Target, a bacterial red chlorophyll catabolite reductase: MSLPAALSERTLDRLLTATGLSSSAHVELTSPMSPAPVGALRVFRPPMPAHADDARPAKAVTVSLVVPAIGLDSHMIFAFTRPGSAVPHFTLDSVASADYHAMHLDLIPRVELATHLAYLDAVHLPLTPLLEAAWEIDGVSPAAVGPRQRAMMSPWMLVCRATEDAFEKLGPTVDAYFDHWLSLVGGGVPAVDDTDLAARDAVNRANLFSPDVDPVWHQVTRLLGADQTDRIRWELLS

Starting minibinder: MSKAELNKFERLLNKIDPDDPYAMSKMELLVNWFFGDDPEMMALFESATGVEGLPFEEVRAKVKAEVERRKQ

All structures and binding outcomes here are computed predictions, not laboratory measurements.

## Round 1

What do L12M in helix 1 and W33T in helix 2 do?

Prediction: The pair ranks worse than the starting design, which stays. The binder's Leu12 rests on target Ile70 and Gly71, and its Trp33 on Ile70, Leu72, Gln219 and Leu223. The variant has no reliable pose, plausibly because threonine cannot replace so large a ring, though L12M may contribute.

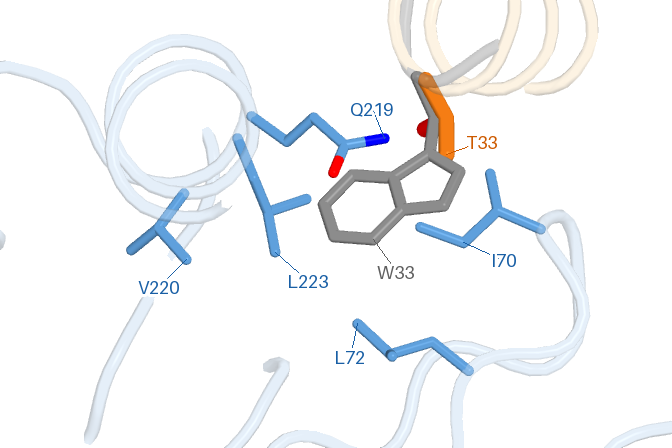
W33T near target Ile70, Leu72 and Leu223, overlaid on the earlier design's pose, with the old side chain gray, the new orange and target residues blue. Each close-up shows one of several predicted models, with close polar atoms joined by dashes; a bond that most other predictions lack is treated as absent in the text.

## Round 2

How do K8W in helix 1 and F34Y in helix 2 fare?

Prediction: They come out ahead and become the current lead. The binder's Lys8 only brushes the target, whereas Trp8 lies against target Ala98. Phe34 grazes target Ile70; Tyr34 packs against it and, with its added hydroxyl, hydrogen-bonds to its backbone. Either swap could explain the gain.

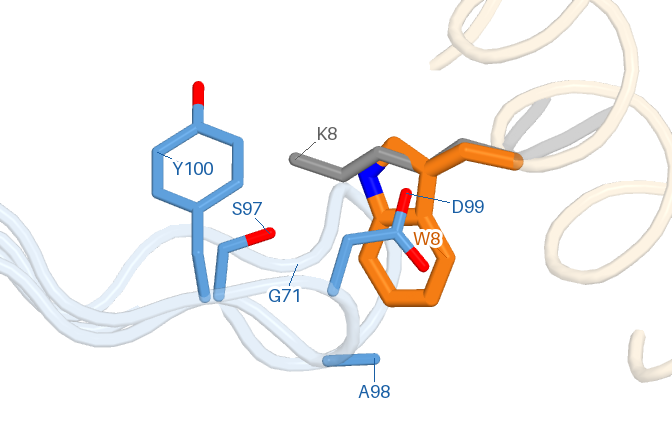
K8W beside target Ser97, Ala98 and Asp99.

## Round 3

What follows from W33Y?

Prediction: The modelled interaction gets much weaker. Tyr33 touches the same four target residues, but its backbone hydrogen bond moves from Gln219 to Arg222. Binder Tyr22 and Lys26 lose target Pro35 and Ala69, respectively. The smaller, more polar ring may seat the helix differently.

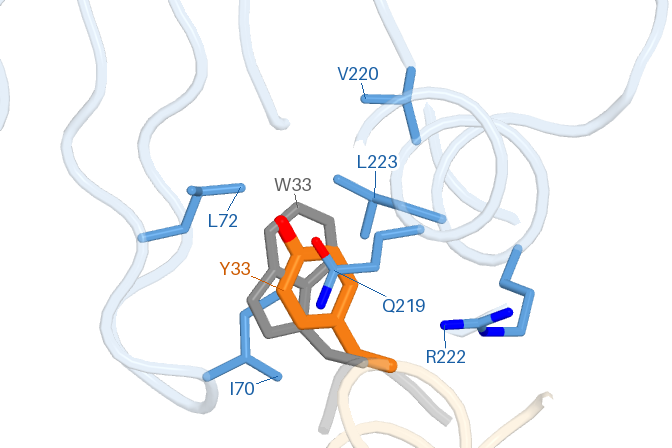
W33Y among target Ile70, Leu72, Gln219, Arg222 and Leu223.

## Round 4

What about K26I in helix 2 with G36F in the following loop?

Prediction: The effect is positive, and both swaps join the current lead. Ile26, like lysine, contacts target Ala69, but is wholly nonpolar. Gly36 hardly reaches the target, while Phe36 covers its His218, Gln219 and Arg222. Binder Asn32 now packs against Arg222, and Asp37 loses its salt bridge there. Added nonpolar contact may help, but neither swap is isolated.

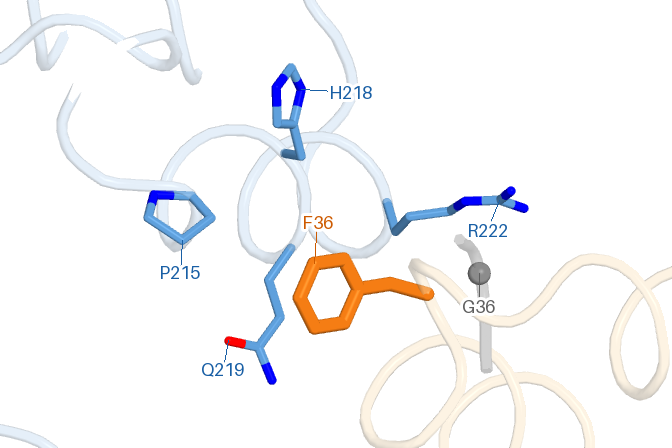
G36F beside target His218, Gln219 and Arg222.

## Round 5

How does E5D in helix 1 fare with L30M?

Prediction: The ranking is about level, so neither is kept. The shorter Asp5 gives up Glu5's salt bridge with target Arg161. Flexible, nonpolar Met30 contacts target Ile70 just as leucine does.

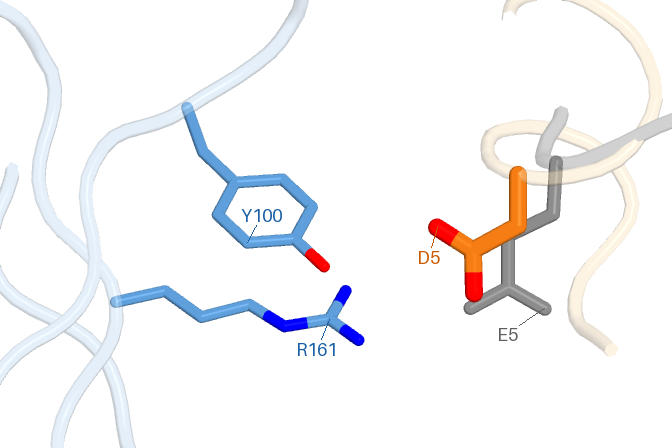
E5D near target Tyr100 and Arg161.

## Round 6

What does W33Y do now that Ile26 and Phe36 are present?

Prediction: It comes out behind the current lead. Tyr33 keeps the backbone hydrogen bond to target Gln219 but loses Leu223, which binder Leu29 now touches. Tryptophan's double ring seems to fill this largely hydrophobic site better.

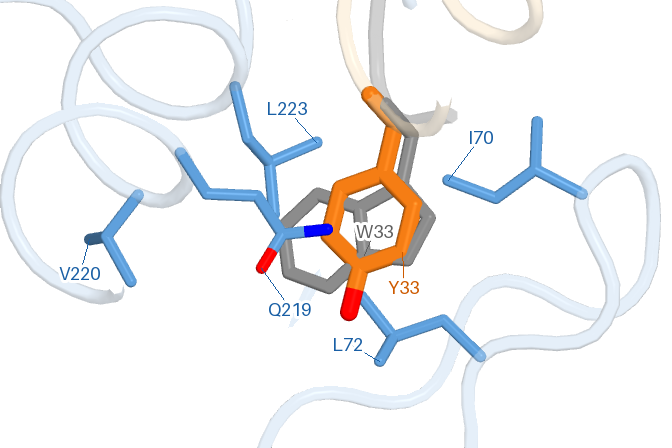
W33Y among target Ile70, Leu72, Gln219 and Leu223.

## Round 7

What does E5D do alone?

Prediction: Expected affinity is essentially unchanged, and Glu5 stays. Asp5 makes no lasting target contact, so the salt bridge to target Arg161 appears dispensable. By comparison, L30M in round 5 also looks neutral.

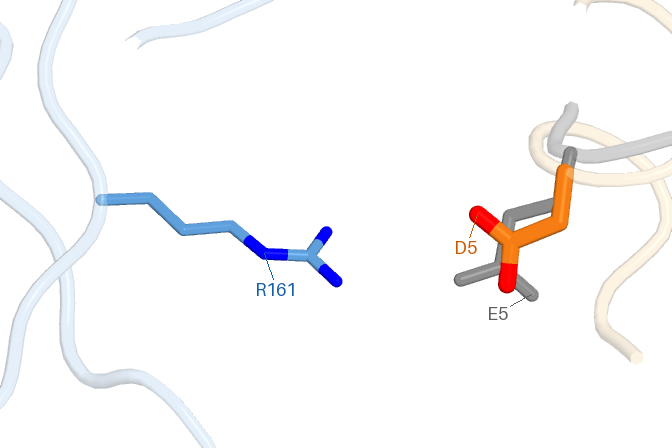
E5D near target Arg161.

## Round 8

How does L29I in helix 2 rank?

Prediction: It ranks worse. Ile29 retains leucine's contacts with target Met33 and Ser34 and adds Ile70, so contacts alone do not explain the drop. Isoleucine branches next to the backbone, which may suit this helical position less well.

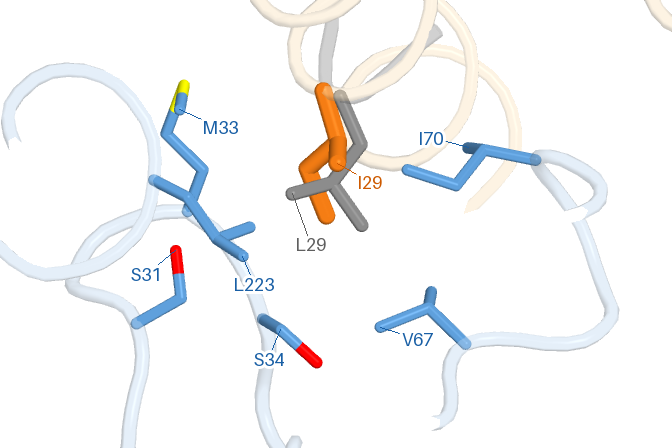
L29I beside target Met33, Ser34 and Ile70.

## Round 9

What happens with R11K and Y34E?

Prediction: The pair is expected to reduce affinity sharply. Binder Arg11 forms a salt bridge with target Asp99, and Tyr34 a hydrogen bond with the backbone of target Ile70. Neither replacement holds a steady contact. Glutamate is a poor partner for a backbone carbonyl and lacks the ring, but either swap may be responsible.

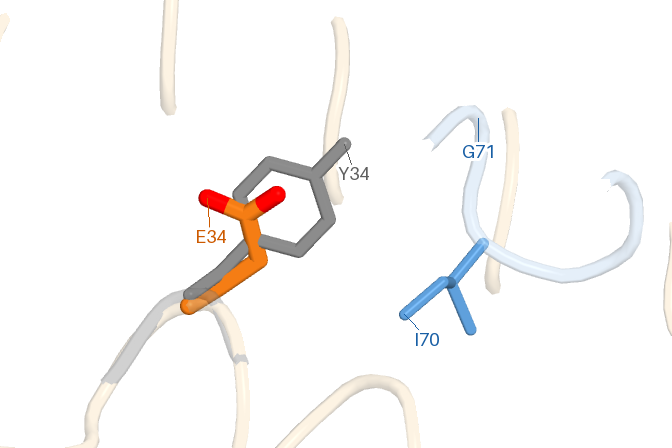
Y34E near target Ile70 and Gly71.

## Round 10

What is the effect of L29Y?

Prediction: It is strongly negative. Where Leu29 fits against target Met33 and Ser34, tyrosine leaves the binder without a dependable pose. Its rigid ring may be too bulky for the space.

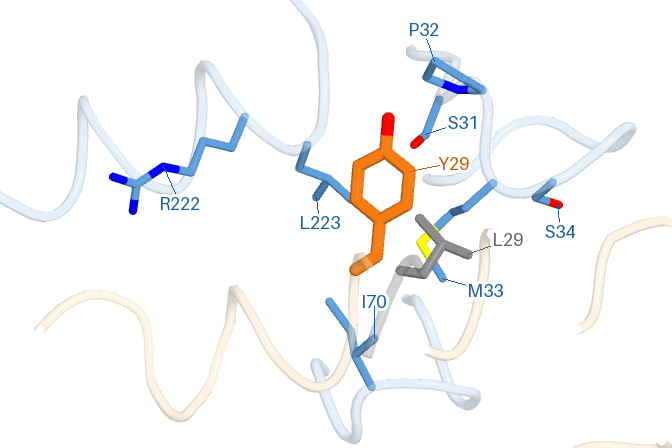
L29Y near target Met33, Ser34, Ile70 and Leu223.

## Round 11

How do L30V and Y34W fare together?

Prediction: They come out far behind. Val30 still touches target Ile70, and Trp34 still hydrogen-bonds to its backbone, while binder Leu29 shifts from target Ser34 to Leu223. These contacts say little about so large a loss. Valine's poor fit in helices or tryptophan's bulk could be involved.

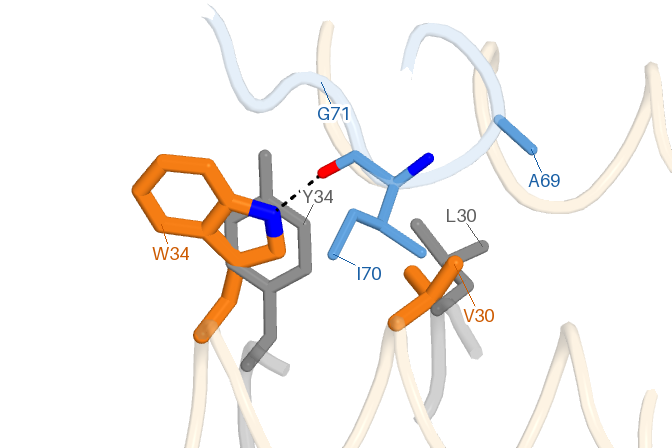
Y34W and L30V beside target Ala69, Ile70 and Gly71.

## Round 12

What does I26E do?

Prediction: The modelled interaction weakens greatly. Glu26 still meets target Ala69, but binder Glu5 and Leu29 lose target Arg161 and Ser34, respectively. A carboxylate probably sits poorly against alanine's methyl group, whereas the original lysine could offer its long hydrocarbon stem.

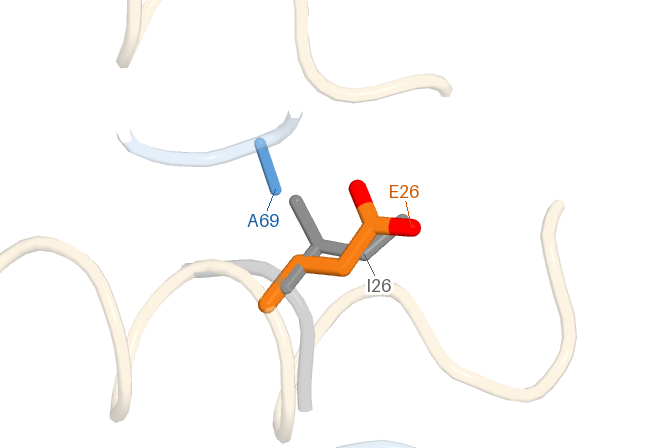
I26E beside target Ala69.

## Round 13

How does the design respond to W33L and F36L?

Prediction: It ranks far worse. No trustworthy pose remains once the rings covering target Ile70, Leu72, His218 and their neighbours are gone. Leucine is hydrophobic too, so size and shape probably matter, though the two swaps cannot be separated.

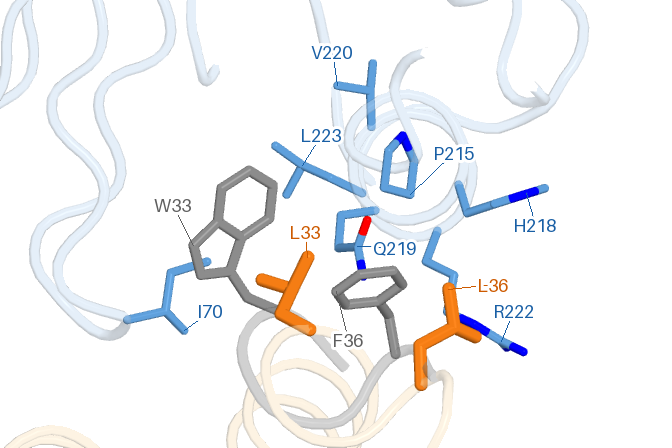
W33L and F36L near target Ile70, His218, Gln219 and Leu223.

## Round 14

What about W33F with F36H?

Prediction: The effect is again strongly negative, with no settled pose. Both positions stay aromatic, but phenylalanine is smaller than tryptophan, and histidine more polar than phenylalanine. Aromatic character alone appears insufficient for this pair.

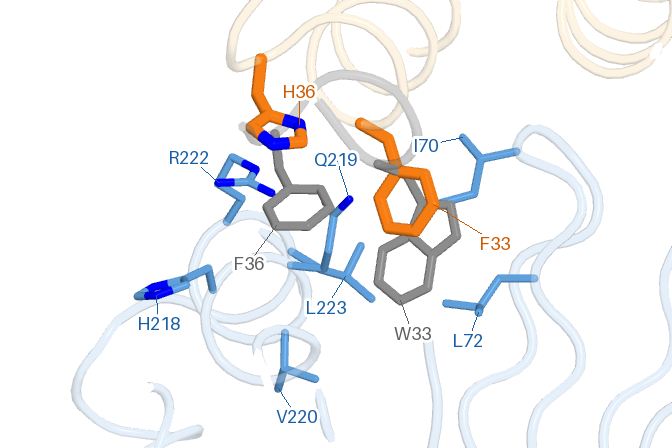
W33F and F36H near target Ile70, Leu72, His218 and Gln219.

## Round 15

How does L29I fare alongside L30I?

Prediction: The pair falls far behind. Ile29 keeps target Met33 and trades Ser34 for Ile70 and Leu223; Ile30 touches Ala69 as well as Ile70. The loss exceeds that of L29I alone, suggesting that a second residue branched near the backbone adds a cost.

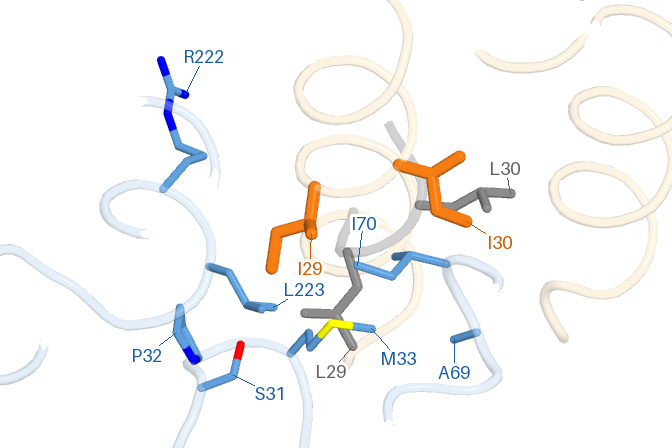
L29I and L30I beside target Met33, Ala69, Ile70 and Leu223.

## Round 16

What does E28K in helix 2 do?

Prediction: It is expected to enhance affinity and enters the current lead. Both side chains lie against target Met33, so the contacts leave the gain unexplained. Lysine's longer hydrocarbon stem may suit methionine, or the reversed charge may help.

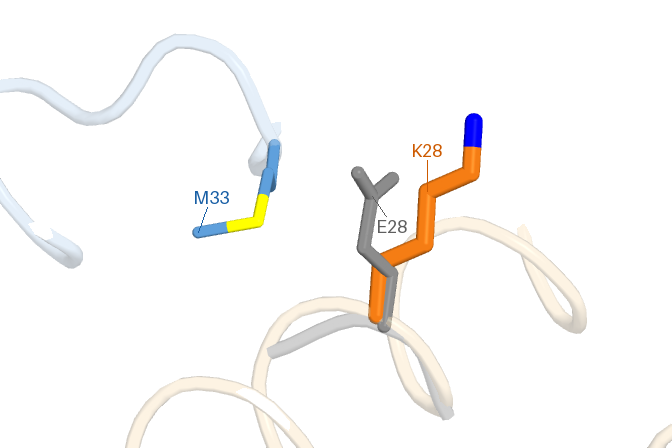
E28K beside target Met33.

## Round 17

What follows from K28Y and F36G?

Prediction: The modelled interaction gets weaker. Tyr28 only skims target Met33, and Gly36 gives up the ring's packing on target His218, Gln219 and Arg222. Binder Asp37 regains its salt bridge to Arg222, evidently without making up the difference. Both swaps shed packing, so either could matter.

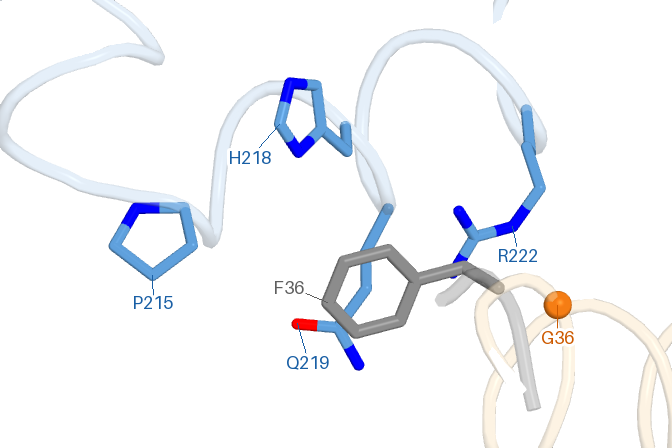
F36G near target His218, Gln219 and Arg222.

## Round 18

How does L30A rank?

Prediction: It ranks better and becomes the current lead. Ala30 still touches target Ile70. Binder Trp8 gains target Asp99 as Arg11 loses its salt bridge there, and Phe36 leaves target Arg222. Small, helix-favoring alanine may let the binder settle more comfortably against Ile70.

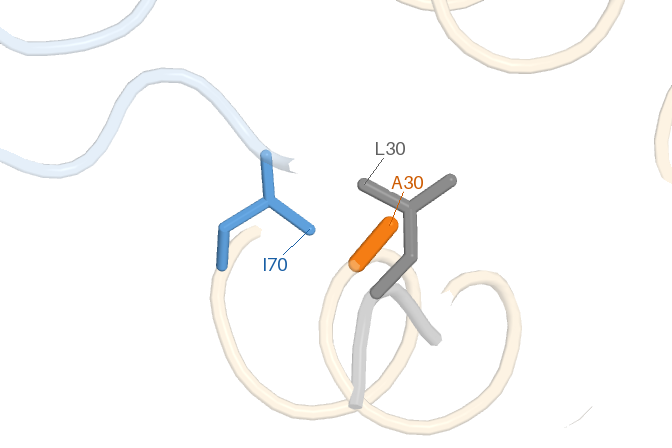
L30A beside target Ile70.

## What this target wants

The best design carries K8W, K26I, E28K, L30A, F34Y and G36F. It ranks far better than the start in the prediction, with a confidently modelled interface.

Final sequence: MSKAELNWFERLLNKIDPDDPYAMSIMKLAVNWYFFDDPEMMALFESATGVEGLPFEEVRAKVKAEVERRKQ

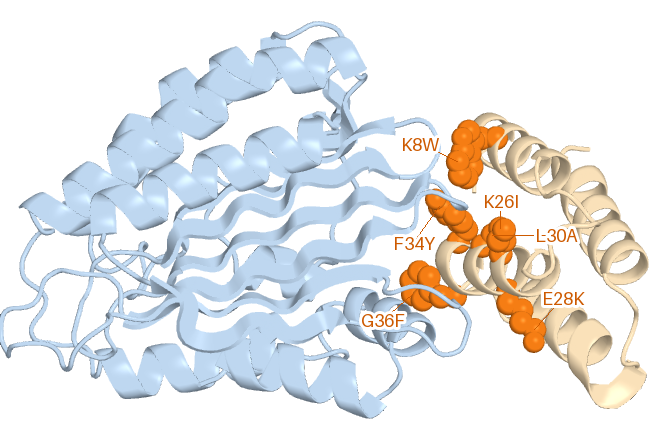
The final complex, with the target pale blue, the binder pale orange and side chains changed from the start as orange spheres.

Above all, the predictions favor tryptophan at binder position 33, where it contacts target Leu65, Ile70, Leu72, Gln219, Val220 and Leu223. Every variant replacing it ranks lower. Target Ile70 is a hub, also touched by binder Leu12, Leu29, Ala30 and Tyr34.

Around that hub, the predictions favor leucine at 29 over isoleucine or tyrosine, a small alanine at 30, isoleucine over glutamate at 26, and lysine over glutamate at 28. They also favor designs with three more aromatic residues, each introduced alongside another swap. Trp8 lies against target Gly71, Ala98 and Asp99; Tyr34 hydrogen-bonds to the backbone of target Ile70 and Ala98; and Phe36 covers target Pro215, His218 and Gln219.

Binder Asn32, Met42 and Glu46 engage target Arg222, though none is tested by a swap. The salt bridges from binder positions 5, 11 and 37 seem less important, since each can be lost without a drop in predicted rank. The models argue against smaller rings at 33, negative charge at 26 and, more tentatively, glutamate or tryptophan at 34 and valine or isoleucine at 30.